# Nanobody design against a cytochrome b5 heme-binding domain-containing protein

The target is a cytochrome b5 heme-binding domain-containing protein from Wickerhamomyces.

Target sequence: MTEQETSHTTTDSSSNSNSKFTPKIPVKLNPPDFTTKFSKTELLQYNGKSPEVDYKRYIAIKNHIFDVTSNEQMYGDGKSYSVFCGYDCSRALGLSSLKKQDIVDKCGQFDDYTERQWKVLNDWYLFFEKRYNIVGVLQDDTK

Starting nanobody, numbered sequentially along the chain: DVQLVESGGGLVQPGGSLRLSCAASESAPDDSKNAWYRQGPGEQRELVAVIQGEKLTLYADSVKGRFTISRDNAKNMVYLLMSNLRPEDTAVYYCNRDGKPPWGQGTQVTVSS

Nothing here is measured in a lab: the structures and the effect of every replacement are computed predictions.

## Step 1

Q: What do Val50Leu and Leu58Ile do in the nanobody's CDR2?

A: Predicted affinity is much lower, so the starting sequence remains the working design. Originally, Val50 rests against the target's Tyr81, while Leu58 nestles among the target's Tyr81, Phe84, Ser96, Leu98 and Trp124. The variant has no reliable modelled placement. Both replacements preserve hydrophobic character, which suggests that this patch is sensitive to size or branching.

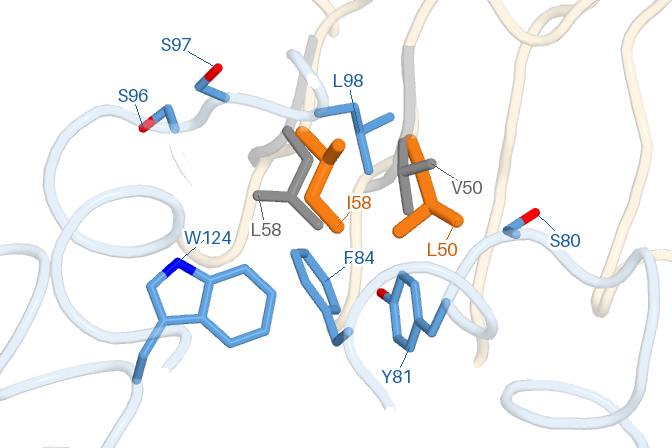
Leu58Ile and Val50Leu overlaid on the earlier pose near the target's Tyr81, Phe84 and Trp124, with old side chains gray, new ones orange and target residues blue. Here and below, any dashes link polar atoms that lie close in one sampled model; the text counts only contacts that most of the models share.

## Step 2

Q: How do Lys33Met, Lys55Tyr and Lys100Arg, one in each CDR, fare together?

A: Predicted affinity increases, and all three enter the working design. Lys55 sits near the target's Lys20, a like charge. Tyr55 instead hydrogen-bonds to the target's Lys20 and Asp123 and lies against both, along with Phe21. Met33 keeps the lysine's packing on the target's Met74, Ser80 and Tyr81 but loses its hydrogen bond to Ser80. Arg100 settles against the target's Gln73, which the lysine only grazes. Relief of charge repulsion is a plausible contributor, though no replacement is tested alone.

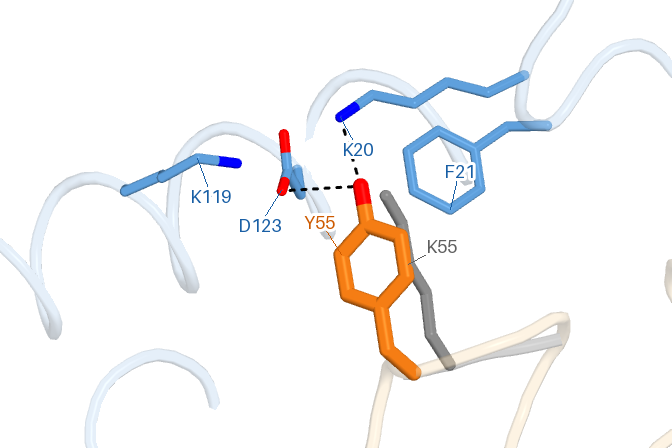
Lys55Tyr beside the target's Lys20, Phe21 and Asp123.

## Step 3

Q: What follows from Leu56Val and Tyr59Ser in CDR2, with Gly99Asn in CDR3?

A: The variant scores far below the working design and is dropped. Leu56 lies against the target's helical residues Phe21, Asp123, Trp124 and Phe127. Tyr59 forms backbone-to-backbone hydrogen bonds with the target's Ser96 and Leu98, and Gly99 just brushes the target's Gln73. A shorter valine may leave the aromatic patch underfilled, but without a dependable pose the cause remains open.

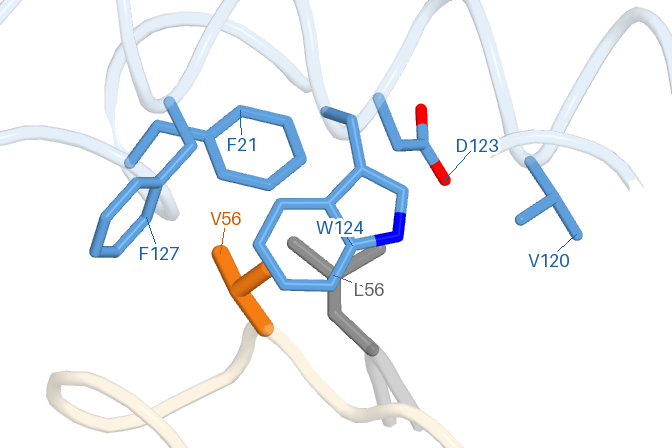
Leu56Val beside the target's Phe21, Trp124 and Phe127.

## Step 4

Q: What happens with Leu56Trp and Leu58Asn in CDR2?

A: Predicted affinity decreases sharply, and neither is kept. Both leucines contact the target's Trp124, each within a largely hydrophobic patch. Tryptophan adds considerable bulk, while asparagine brings a polar amide that needs hydrogen-bond partners. Either could explain why the complex can no longer be modelled with confidence.

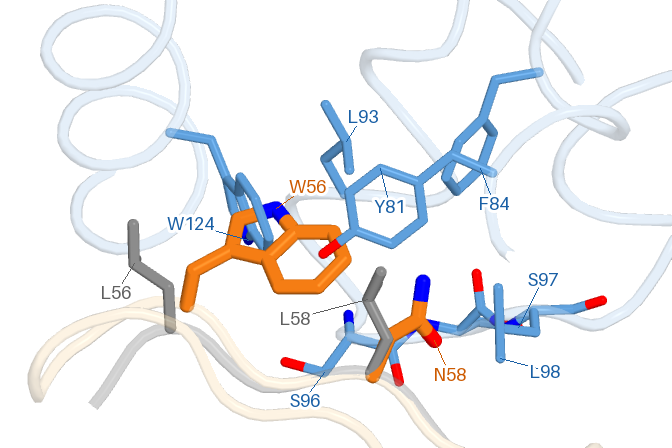
Leu58Asn and Leu56Trp overlaid on the earlier pose near the target's Tyr81, Phe84 and Trp124.

## Step 5

Q: How does the design respond to Tyr55Ser and Leu58Pro in CDR2?

A: This pair scores far below the working design, which stays unchanged. No trustworthy pose emerges. Serine is probably too short to reproduce Tyr55's contacts with the target's Lys20, Phe21 and Asp123. Proline gives up leucine's reach and may distort the stretch where the nanobody's Thr57 and Tyr59 use their backbones to hydrogen-bond to the target's Ser96.

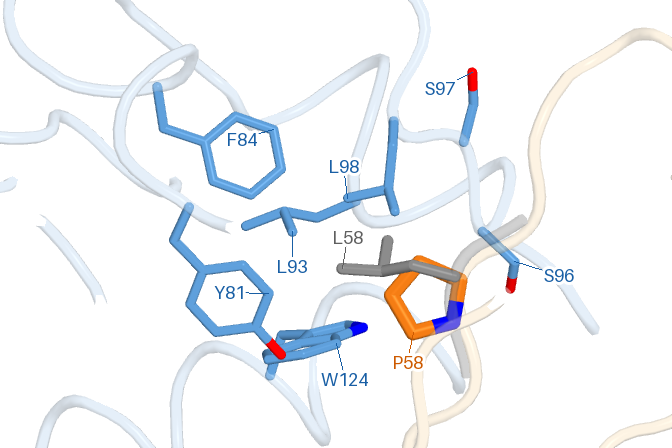
Leu58Pro among the target's Tyr81, Phe84, Leu98 and Trp124.

## Step 6

Q: What is the effect of Asn34Phe in CDR1 with Gly99Ser in CDR3?

A: Predicted affinity is higher, and both are carried forward. Where glycine scarcely meets the target, Ser99 makes a backbone hydrogen bond to the target's Lys79 and another hydrogen bond to Ser80. A small polar side chain seems to suit this loop. Position 34 has no persistent target contact before or after, although an indirect contribution is possible. Elsewhere, Arg100 gains a hydrogen bond to the target's Gln73, while Tyr55 loses its bond to the target's Lys20.

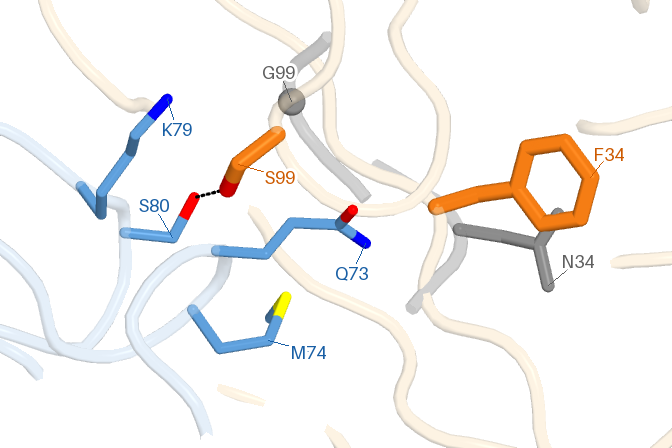
Gly99Ser and Asn34Phe, with the target's Gln73, Lys79 and Ser80.

## Step 7

Q: Where do Leu56Tyr and Tyr59Arg in CDR2 take the design?

A: Predicted affinity is far lower, and the pair is discarded. The variant's position on the target is uncertain. Tyrosine's rigid ring may fit poorly where Leu56 meets the target's Phe21, Trp124 and Phe127. Arginine could in principle preserve Tyr59's backbone bonds, but might alter the local conformation that supports them.

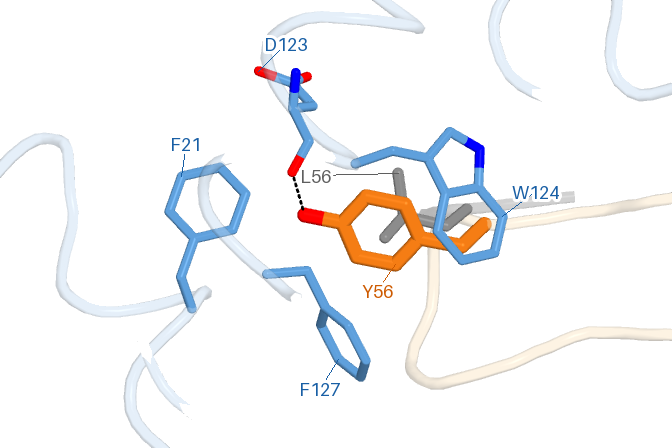
Leu56Tyr beside the target's Phe21, Asp123, Trp124 and Phe127.

## Step 8

Q: What comes of Asp30Lys in CDR1, with Leu56Pro and Tyr59Trp in CDR2?

A: Predicted affinity decreases greatly, so the working design stands. Asp30 forms a salt bridge with the target's Lys24, and lysine would turn that attraction into repulsion. Proline at 56 would likely cover less of the aromatic patch, and tryptophan at 59 adds bulk beside the backbone pairing. With no reliable pose, these possibilities cannot be separated.

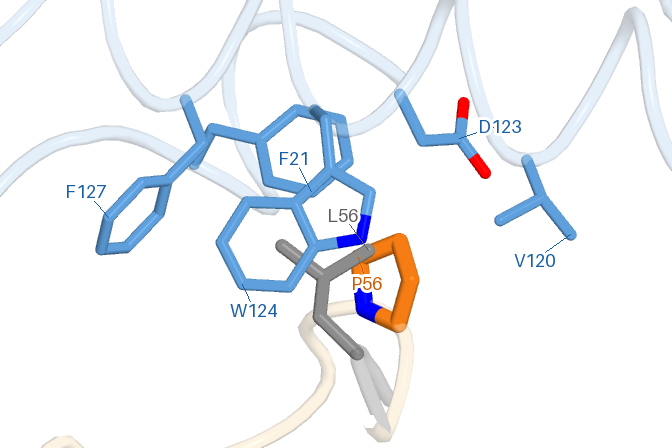
Leu56Pro beside the target's Phe21, Trp124 and Phe127.

## Step 9

Q: How does Met33Leu fare alongside the reversions Tyr55Lys and Arg100Lys?

A: The variant scores below the working design and is not retained. Leu33 touches the target's Met74, Ser80 and Tyr81, whereas Met33 now touches only Met74. Lys100 keeps arginine's hydrogen bond and packing with the target's Gln73. The clearest liability is Lys55, which trades tyrosine's packing on the target's Lys20 for a like-charge encounter. This agrees with step 2, though position 55 is again not isolated.

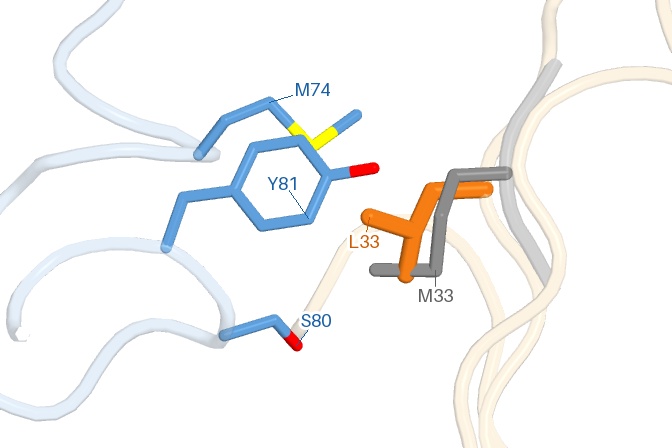
Met33Leu beside the target's Met74, Ser80 and Tyr81.

## Step 10

Q: What do Gln52Trp and Leu56Trp in CDR2 do together with Asp98Leu in CDR3?

A: Predicted affinity is much lower, and none is adopted. Gln52 hydrogen-bonds to the target's Tyr81 and leans on that ring, Trp124 and Phe127. Leu56 shares the last two partners, so two tryptophans may overcrowd the area. Asp98's backbone bond to the target's Gln73 could also be disturbed, but the pose is too uncertain to tell.

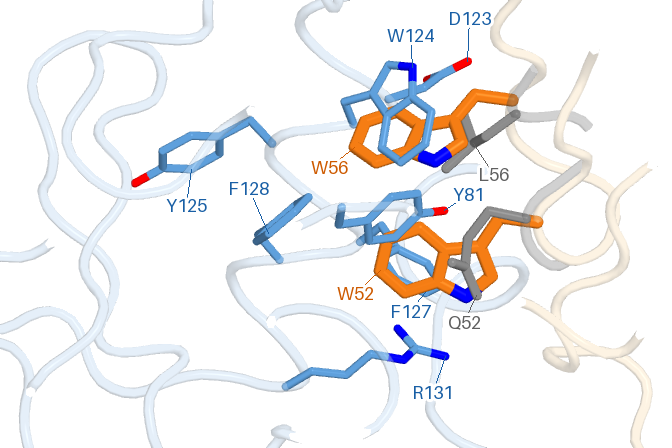
Leu56Trp and Gln52Trp overlaid on the earlier pose near the target's Tyr81, Trp124 and Phe127.

## Step 11

Q: What results from Tyr55Leu and Leu58Ile in CDR2?

A: Predicted affinity decreases steeply, leaving the working design as it is. Leu55 makes only glancing contact with the target's Lys20, against which tyrosine packs. Ile58 keeps leucine's contacts with the target's Phe84, Ser96, Leu98 and Trp124 and adds Ser97. These modest shifts do not explain so large a drop. Isoleucine also appears in step 1, hinting that its branching near the backbone fits poorly here.

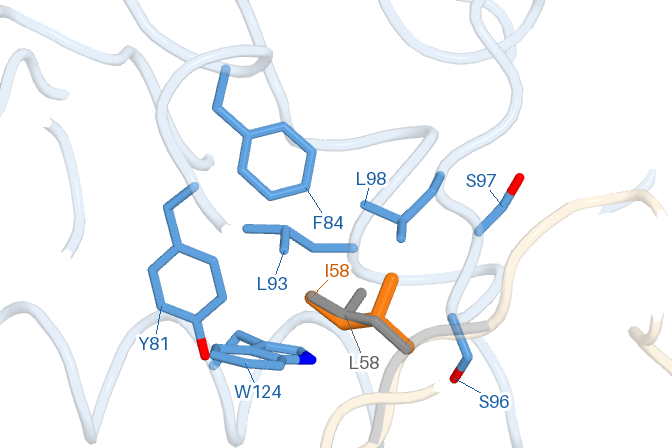
Leu58Ile among the target's Phe84, Ser96, Leu98 and Trp124.

## Step 12

Q: What does Ser99Asn in CDR3 do on its own?

A: It scores above the working design and is carried forward. Ser99 hydrogen-bonds to the target's Lys79 and Ser80. Asn99 gives up the first bond but keeps one to Ser80, bonds to the backbones of the target's Gln73 and Ser80, and packs against Gln73 and Lys79. Its longer amide, both donor and acceptor, appears to bridge these residues better, even though the nanobody's Tyr37 loses its bond to the target's Ser80. Asn99 is therefore unlikely to be the main cause of the drop in step 3.

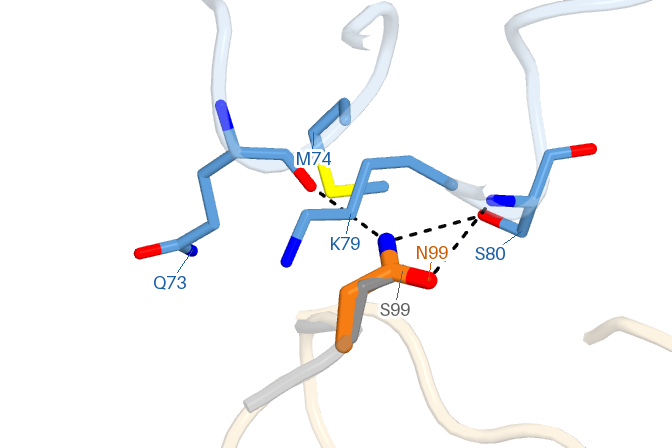
Ser99Asn beside the target's Gln73, Lys79 and Ser80.

## Step 13

Q: How do Val50Phe, Gln52Trp and Thr57Ile in CDR2 compare?

A: Predicted affinity is far lower, and all three are set aside. Val50 and Gln52 both touch the target's Tyr81, so two large rings may crowd it and cost the glutamine's hydrogen bond. Thr57 bonds to the target's Ser96 through its backbone, which isoleucine could also do. No convincing pose is available to check either idea.

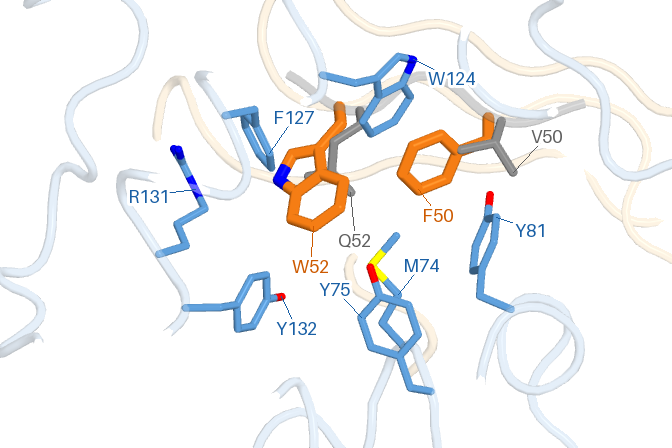
Gln52Trp and Val50Phe near the target's Tyr81, Trp124 and Phe127.

## Step 14

Q: What happens when Leu58Asn is paired with Tyr59Phe in CDR2?

A: The pair scores far below the working design and is left behind, with no dependable pose. Phenylalanine removes only a hydroxyl from a residue that binds through its backbone. Asn58 is thus the likelier cause, since it puts a polar group against the target's Phe84, Leu98 and Trp124, as in step 4.

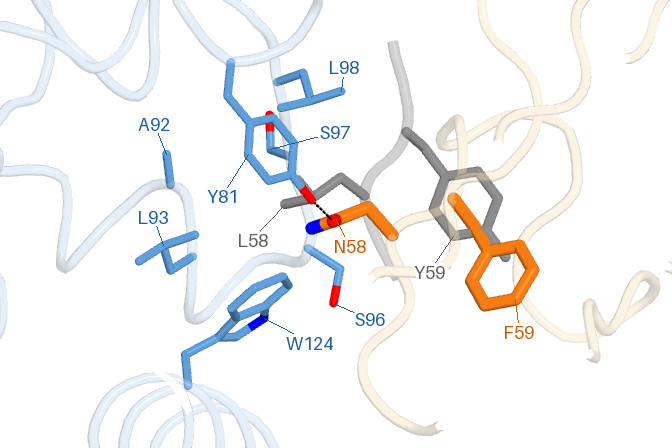
Leu58Asn and Tyr59Phe near the target's Ser96, Leu98 and Trp124.

## Step 15

Q: What does Asp98Trp in CDR3 do on its own?

A: Predicted affinity decreases sharply, so Asp98 stays. Its only target contact is a backbone hydrogen bond to Gln73, yet the variant cannot be placed reliably. That contact alone does not explain the loss. Tryptophan may crowd the interface or reshape CDR3, displacing the neighbouring Asn99 and Arg100.

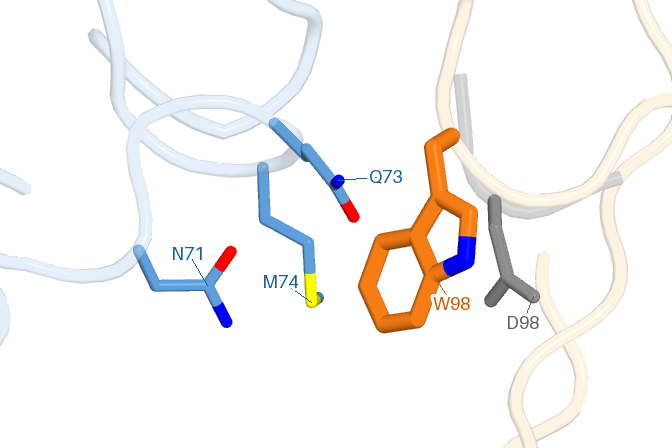
Asp98Trp near the target's Asn71, Gln73 and Met74.

## What the predictions favor

The best design comes from step 12 and differs from the start by Lys33Met, Asn34Phe, Lys55Tyr, Gly99Asn and Lys100Arg. Its predicted affinity is far higher, and its interface is modelled with confidence.

Final sequence: DVQLVESGGGLVQPGGSLRLSCAASESAPDDSMFAWYRQGPGEQRELVAVIQGEYLTLYADSVKGRFTISRDNAKNMVYLLMSNLRPEDTAVYYCNRDNRPPWGQGTQVTVSS

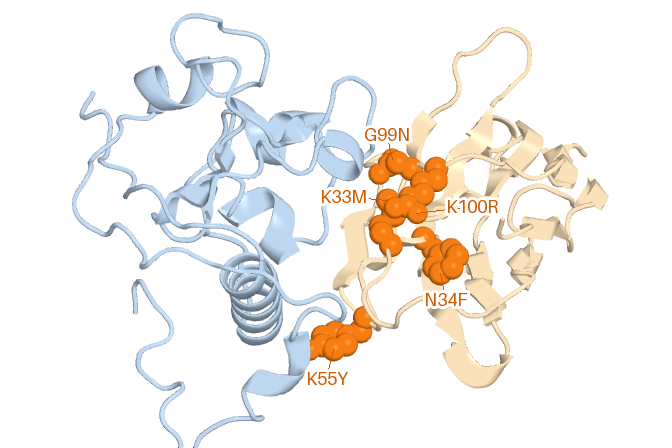
The whole final complex, with the target pale blue, the nanobody pale orange and side chains that differ from the start as orange spheres.

The predictions favor a CDR2 core that keeps leucines at 56 and 58 against the target's aromatic patch around Trp124. Val50 and Gln52 meet the target's Tyr81, while the backbones of Thr57 and Tyr59 hydrogen-bond to the target's loop at Ser96 and Leu98. Every variant that changes either leucine has much lower predicted affinity, though each carries other replacements too.

Around this core, the predictions favor Tyr55 beside the target's Lys20 and Asp123, and asparagine over serine at 99, between the target's Gln73 and Ser80. Met33 against the target's Met74, Arg100 against its Gln73, and Phe34 are retained without individual proof of benefit. The nanobody's acidic Asp30, Asp31 and Asp61 pair with the target's Lys24, Arg131 and Lys99, respectively.

The predictions argue against tryptophan at 98 and, less directly, against lysine at 55, bulky rings at 50, 52 or 56, shorter side chains at 56, and isoleucine, asparagine or proline at 58.